Mutating a minibinder against a Klebsiella aerogenes excisionase family protein

The target is an excisionase family protein from Klebsiella aerogenes, or possibly one domain of it: MSKNSHVDEYEWVLPNGLGGLEGRMGLSERQIKEYRKWTWIEGIHFKRYSPNPNASGGKMTLWYNYTLINRLIGDA

The starting binder has 75 residues: SKEEEKEQRKQIKKLLRVVGKRGNPATAAEYTRLFIQNNPELSIRLLREFVEKNRDFFLSNPVYKAVYDVLEEYN

Modelled complex:
């Protein structure tokens, strides 16, 4: 049997688009890059996801944990 | 591989630094679970190495105790 039952759900979003991180939080591409470098942790605040099988060429899409990013920024 | 291990050790150091700055044991536990789930085999093994070499450090602070306790769930 699995470990915990989490009732909380993480909302994972793309960086762009109306419902994306930039639009919802007012962050620029440059700000997002800086946060990835210094503040956010891969696996936690963002992760690499490639729905296509031929990802060896480096075509990775980054998805962002809006729930945790919003919590982190909102608590500042 | 050795390249993957080197990179993962860097990410573990980042995790420990970030949770230390936040100072919240519940956040440390949540972050550690997500971190392990993202790369379970390598994360568990390498985190255990950090803990074993630095037990007093991990057990002396509630934040790092939270990291320790999450890791123990995988024993």
């Amino acid at each position: 049997m699995s470990k915990n039952s989490h009732v909380d759900e993480y909302e994972w979003v793309l960086p762009n688009g109306l419902g994306g991180l930039e639009g919802r939080m007012g962050l620029s591409e440059r700000q997002i890059k800086e946060y990835r470098k210094w503040t956010w942790i891969e696996g936690i605040h963002f992760k690499r996801y490639s729905p296509n099988p031929n990802a060896s060429g480096g075509k990775m899409t980054l998805w962002y944990n809006y729930t945790l990013i919003n919590r982190l920024i909102g608590d500042a | 591989s050795k390249e993957e291990e080197k990179e993962q050790r860097k990410q573990i150091k980042k995790l420990l630094r970030v949770v230390g700055k936040r100072g919240n044991p519940a956040t440390a536990a949540e972050y550690t679970r997500l971190f392990i789930q993202n790369n379970p085999e390598l994360s568990i093994r390498l985190l255990r190495e950090f803990v074993e070499k630095n037990r007093d450090f991990f057990l002396s602070n509630p934040v790092y105790k939270a990291v320790y306790d999450v890791l123990e769930e995988y024993n």

On the target, the site combines hydrophobic side chains (Y10, I41, I44, L68, L72), charged ones (E42, R71, D75) and the backbone from R36 to W40. From the binder's first helix, K14 hydrogen bonds to that backbone, while V18 and R22 rest on target I41 and L72, respectively. From its second helix, E30 hydrogen bonds to target Y10 and forms a salt bridge with target R71, and Y31, L34, F35 and N38 cover the target's I41 to H45 stretch.

All structures and changes in binding described here come from prediction, not measurement. Each design mutates the parent sequence, meaning the best binder so far.

The first design changes K to L at position 14, R to H at 33 and N to L at 38. It scores far below the parent sequence, and no reliable complex is modelled. Leucine cannot replace the hydrogen bonds from K14 to the target backbone, a plausible cause, although the three mutations cannot be separated.

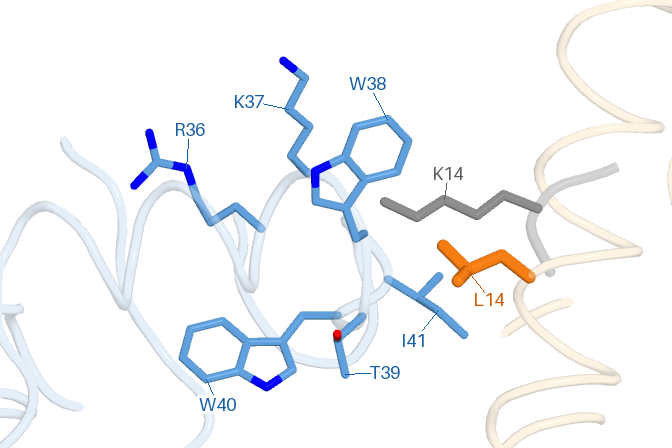
K to L at 14 beside target R36 to I41, with the old side chain gray, the new one orange and target residues blue. Dashes in these pictures mark polar contacts in a single prediction; a bond that most other predictions lack is treated as absent in the text.

Changing R to K at position 22 and L to A at 34 is predicted to be harmful. The binder's placement becomes uncertain. L34 lies against target Y10 and I44 in the parent sequence, and alanine may be too short to cover them.

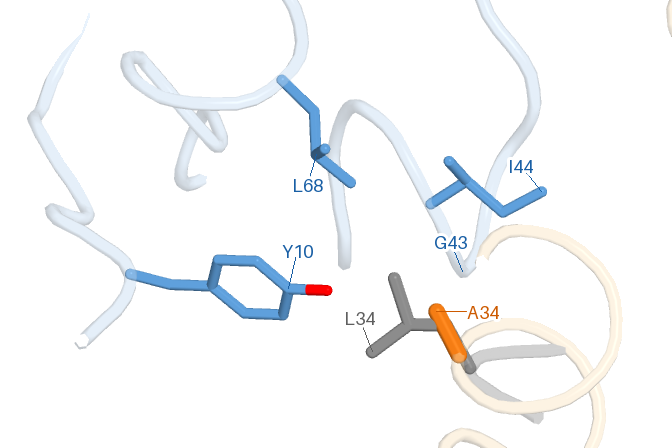
L to A at 34, with target Y10, I44 and L68.

The next design combines L to F at position 15, R to K at 33 and L to F at 34. It is a much poorer predicted binder, with no dependable bound structure. Both leucines sit near target I44, so two added rings might crowd the interface.

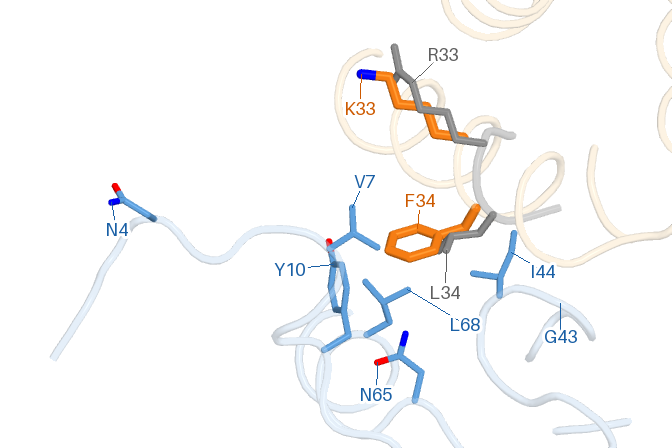
L to F at 34 and R to K at 33, with target Y10, I44 and L68.

On its own, F to L at position 35 is predicted to be harmless. The phenylalanine rests on target I41, whereas leucine only grazes target I41, E42 and I44. A new hydrogen bond from binder Q11 to the backbone of target E42 may compensate. With no clear gain, the parent sequence keeps F35.

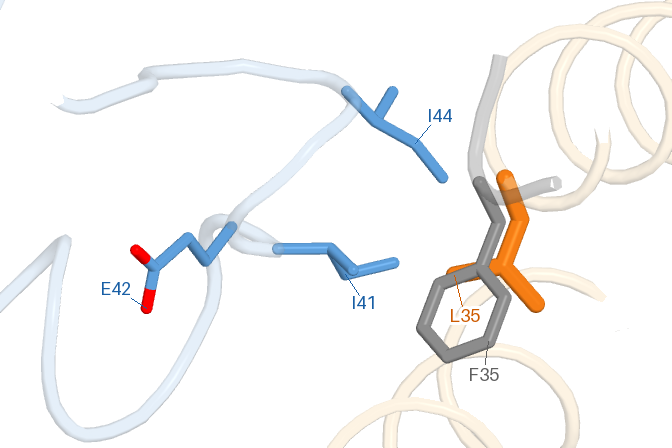
F to L at 35, with target I41, E42 and I44.

With Y to R at position 31, the modelled interaction gets weaker. Tyrosine lies against target I41, I44 and H45 and hydrogen bonds to that histidine, while the arginine variant cannot be placed reliably. A flexible, charged side chain probably suits this largely hydrophobic patch less than a ring does.

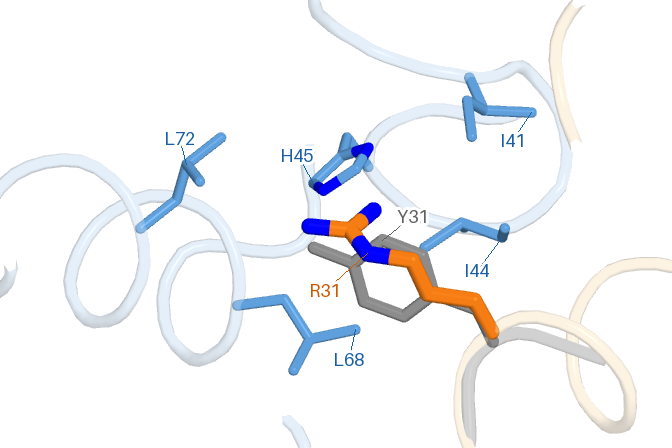
Y to R at 31, overlaid on the parent sequence's pose, with target I41, I44 and H45.

Another design changes R to A at position 33, L to F at 34 and F to L at 35. The predicted effect is negative. F34 spreads over target Y10, W12, I44 and L68, L35 just brushes target I44, and position 33 still has no lasting contact. A ring can evidently fit at 34, and the contacts do not clearly explain the loss.

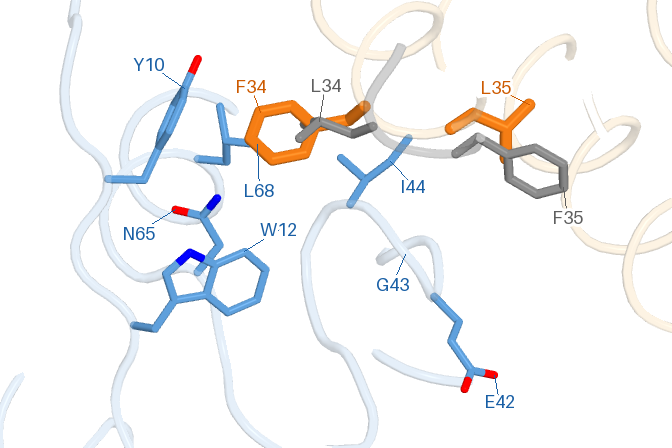
L to F at 34 and F to L at 35, with target Y10, W12, I44 and L68.

The mutation Q to D at position 11 is predicted to be helpful. Glutamine hardly reaches target E42, and aspartate puts a like charge near it. Binder Y31 gains contact with target L68 but loses target I41 and its hydrogen bond to target H45, while binder R22 leaves target L72. These shifts offer no obvious explanation. This design becomes the parent sequence.

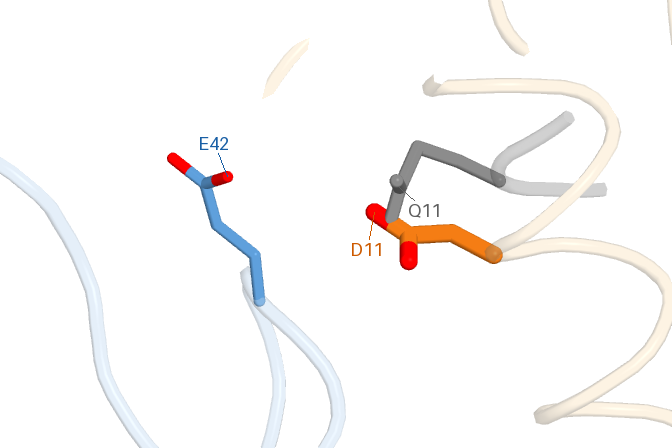
Q to D at 11, with target E42.

Pairing V to T at position 18 with E to L at 30 gives a much poorer predicted binder. No convincing complex emerges. Threonine adds a hydroxyl where valine meets target I41, and leucine cannot make glutamate's polar bonds to target Y10 and R71. Either mismatch could be responsible.

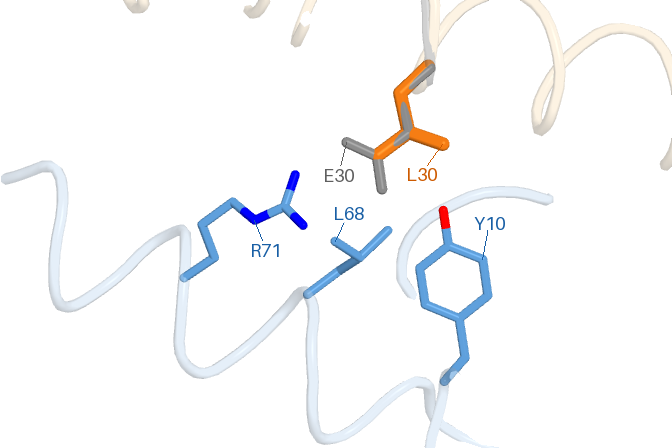
E to L at 30, overlaid on the parent sequence's pose, with target Y10, L68 and R71.

With K to R at position 14 and R to H at 22, the modelled interaction gets stronger. R14 keeps the backbone hydrogen bonds to target K37 and W40, loses that to target R36, and adds packing against target W38 and T39. H22 hydrogen bonds to target D75, which the old arginine only skimmed. The broad guanidinium group at 14 may fit the backbone better, but either mutation could supply the gain. Both are carried forward.

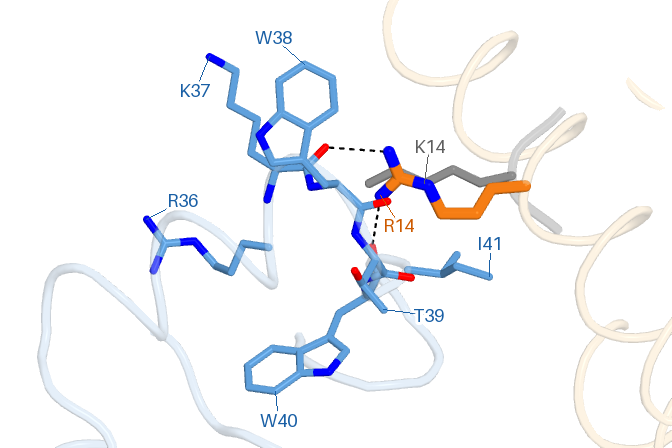
K to R at 14, with target R36 to I41.

A design with L to Y at position 15 and E to K at 30 scores far below the new parent sequence. Its binding mode is unresolved. Lysine would face target R71 with a like charge in place of a salt bridge, and tyrosine may be too bulky where L15 lightly meets target I41 and I44.

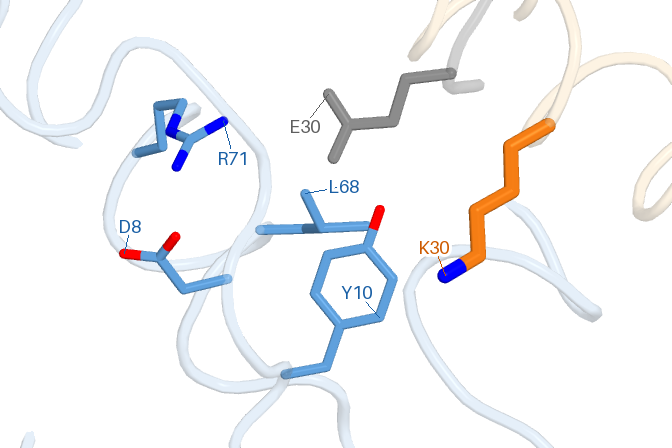
E to K at 30, with target D8, Y10 and R71.

Next come R to K at position 14, E to L at 30 and F to H at 35. The predicted effect is strongly negative, and the binder has no well-defined position. Lysine serves at 14 in earlier parent sequences, so suspicion falls more on losing the polar bonds of E30, or on setting a polar histidine against target I41.

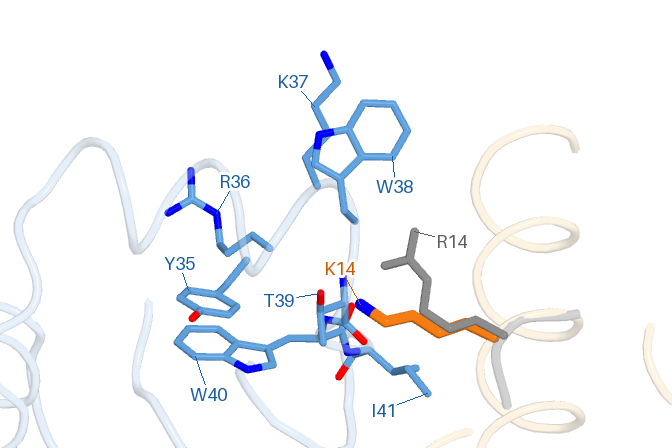
R to K at 14, overlaid on the parent sequence's pose, with target Y35 to I41.

Changing L to E at position 15 and N to D at 38 is predicted to be very harmful. No trustworthy complex is available to inspect. In the parent sequence, L15 lies near target I41 and I44, and N38 rests on target E42 and G43. The new carboxylates would thus meet a hydrophobic patch and another acid, both probably unfavorable neighbors.

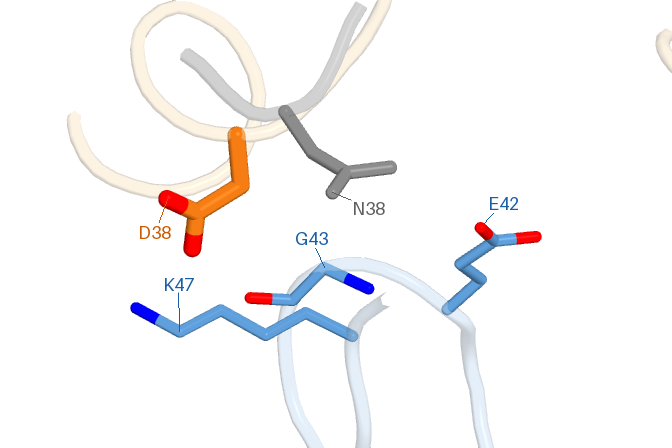
N to D at 38, overlaid on the parent sequence's pose, with target E42, G43 and K47.

After R to E at position 14, H to M at 22 and N to H at 38, the modelled interaction gets much weaker. E14 touches only target I41, M22 loses the hydrogen bond to target D75, and H38 adds contact with target K47. Glutamate's side chain cannot donate hydrogen bonds to backbone carbonyls, which likely contributes to the loss.

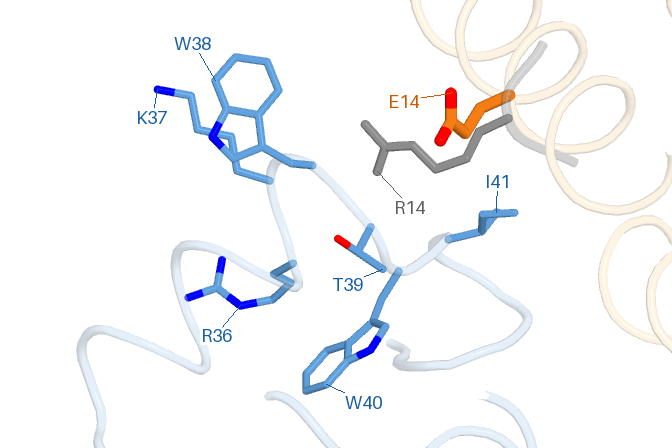
R to E at 14, with target R36 to I41.

The single mutation E to Q at position 30 yields a poorer predicted binder. Glutamine hydrogen bonds to target Y10 and R71, but gives up glutamate's packing on the former and salt bridge with the latter. Because the two side chains are nearly the same size, the negative charge appears to matter here.

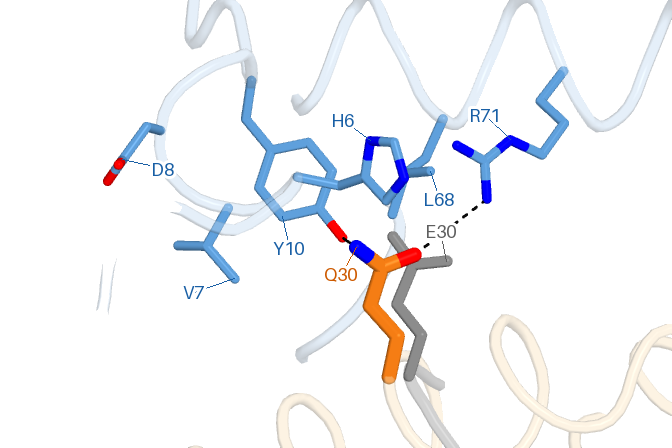
E to Q at 30, with target D8, Y10 and R71.

A design carrying R to M at position 14, H to K at 22 and F to L at 35 scores far below the parent sequence. It cannot be docked with confidence. Leucine at 35 is tolerated alone in the starting sequence, so a likelier cause is that methionine lacks arginine's hydrogen bond donors for the target backbone. K22 may also contribute.

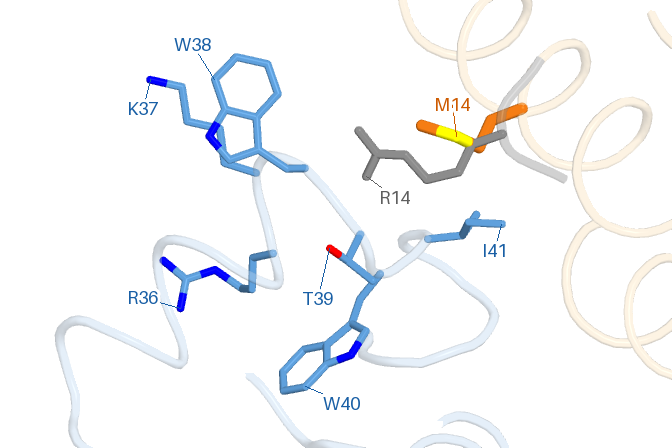
R to M at 14, with target R36 to I41.

Combining H to R at position 22, L to M at 34 and N to K at 39 gives a better predicted binder. R22 forms a salt bridge with target D75, despite lying against the like-charged target R71. M34 reaches target Y10, I44 and L68, where the parent sequence's leucine meets only the tyrosine. In a binder loop, K39 pairs with target E42, whereas asparagine had no steady partner.

Elsewhere, binder R14 gains a backbone hydrogen bond to target R36, and target R71 trades its salt bridge with binder E30 for a hydrogen bond with binder Y31. Charge pairing and flexible hydrophobic packing may both help, and all three mutations enter the parent sequence.

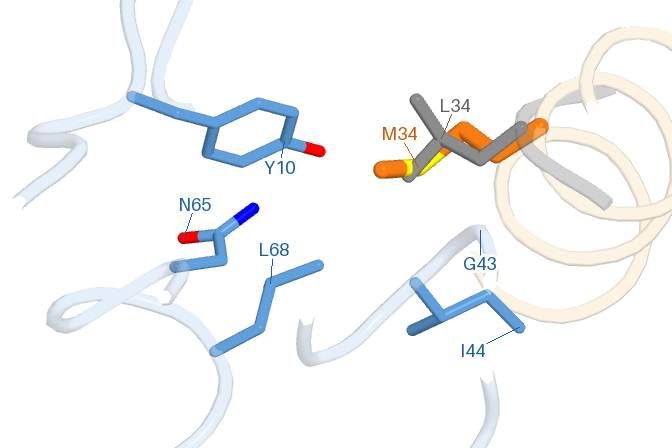
L to M at 34, with target Y10, I44 and L68.

For K to E at position 21, Q to K at 37 and N to S at 38, the predicted effect is strongly negative. Position 21 loses its faint contact with target D75 and A76, and position 37 remains without a partner. Serine scarcely reaches target E42 and G43, and binder Y31 loses its hydrogen bond to target R71. Thinner packing at 38 and repulsion between E21 and target D75 are both possible causes.

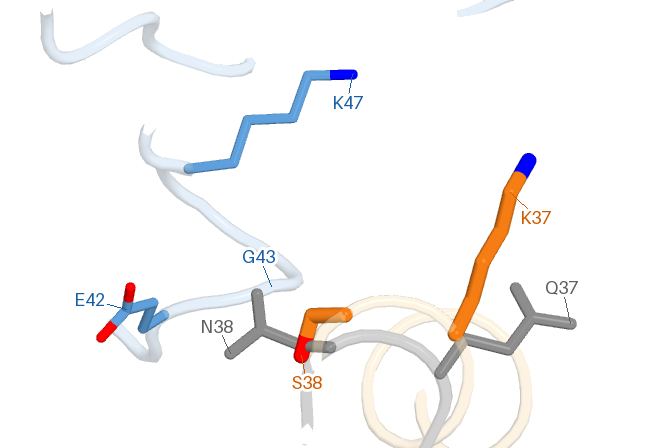
N to S at 38 and Q to K at 37, with target E42, G43 and K47.

With A to V at position 26, E to D at 30 and M to K at 34, the modelled interaction gets far weaker. The binder sits differently, and none of the three new residues holds a target contact. Position 26 had none to lose, but aspartate may be too short to reach target Y10, and lysine's charge probably suits methionine's hydrophobic patch poorly.

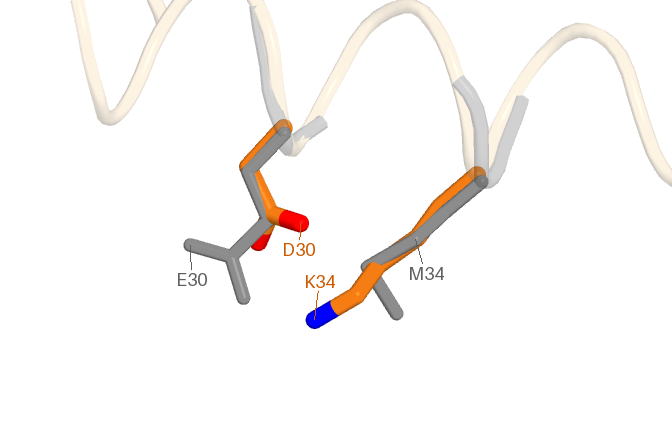
M to K at 34 and E to D at 30, with the old binder overlaid on the new pose and no target residue near enough to draw.

The best design overall carries D11, R14, M34 and K39, with position 22 back at its original arginine. It is a far better predicted binder than the starting sequence, and its interface is modelled with confidence.

Its sequence is: SKEEEKEQRKDIKRLLRVVGKRGNPATAAEYTRMFIQNKPELSIRLLREFVEKNRDFFLSNPVYKAVYDVLEEYN

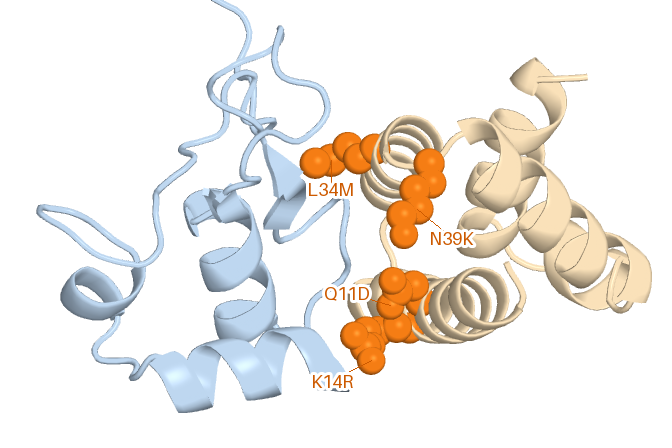
The final complex, with the target pale blue, the binder pale orange and side chains that differ from the start as orange spheres.

Against this target, the predictions favor a long, positive hydrogen bond donor at binder position 14, arginine in the best design, facing the backbone of target R36, K37 and W40. They favor a hydrophobic center, with binder V18, Y31, M34 and F35 covering target Y10, I41, I44, L68 and L72; leucine is tolerated at 35 in the starting sequence. Around that center, they favor glutamate at 30 for target Y10, asparagine at 38 against target E42 and G43, arginine or histidine at 22 for target D75, and lysine at 39 for target E42. Aspartate at 11 is also favored, for unclear reasons.

The clearest things to avoid, each tested alone, are arginine at 31 and glutamine at 30. Designs with several mutations suggest also avoiding hydrophobic or acidic residues at 14, aromatic or acidic ones at 15, small or charged ones at 34, and other replacements for E30 or N38.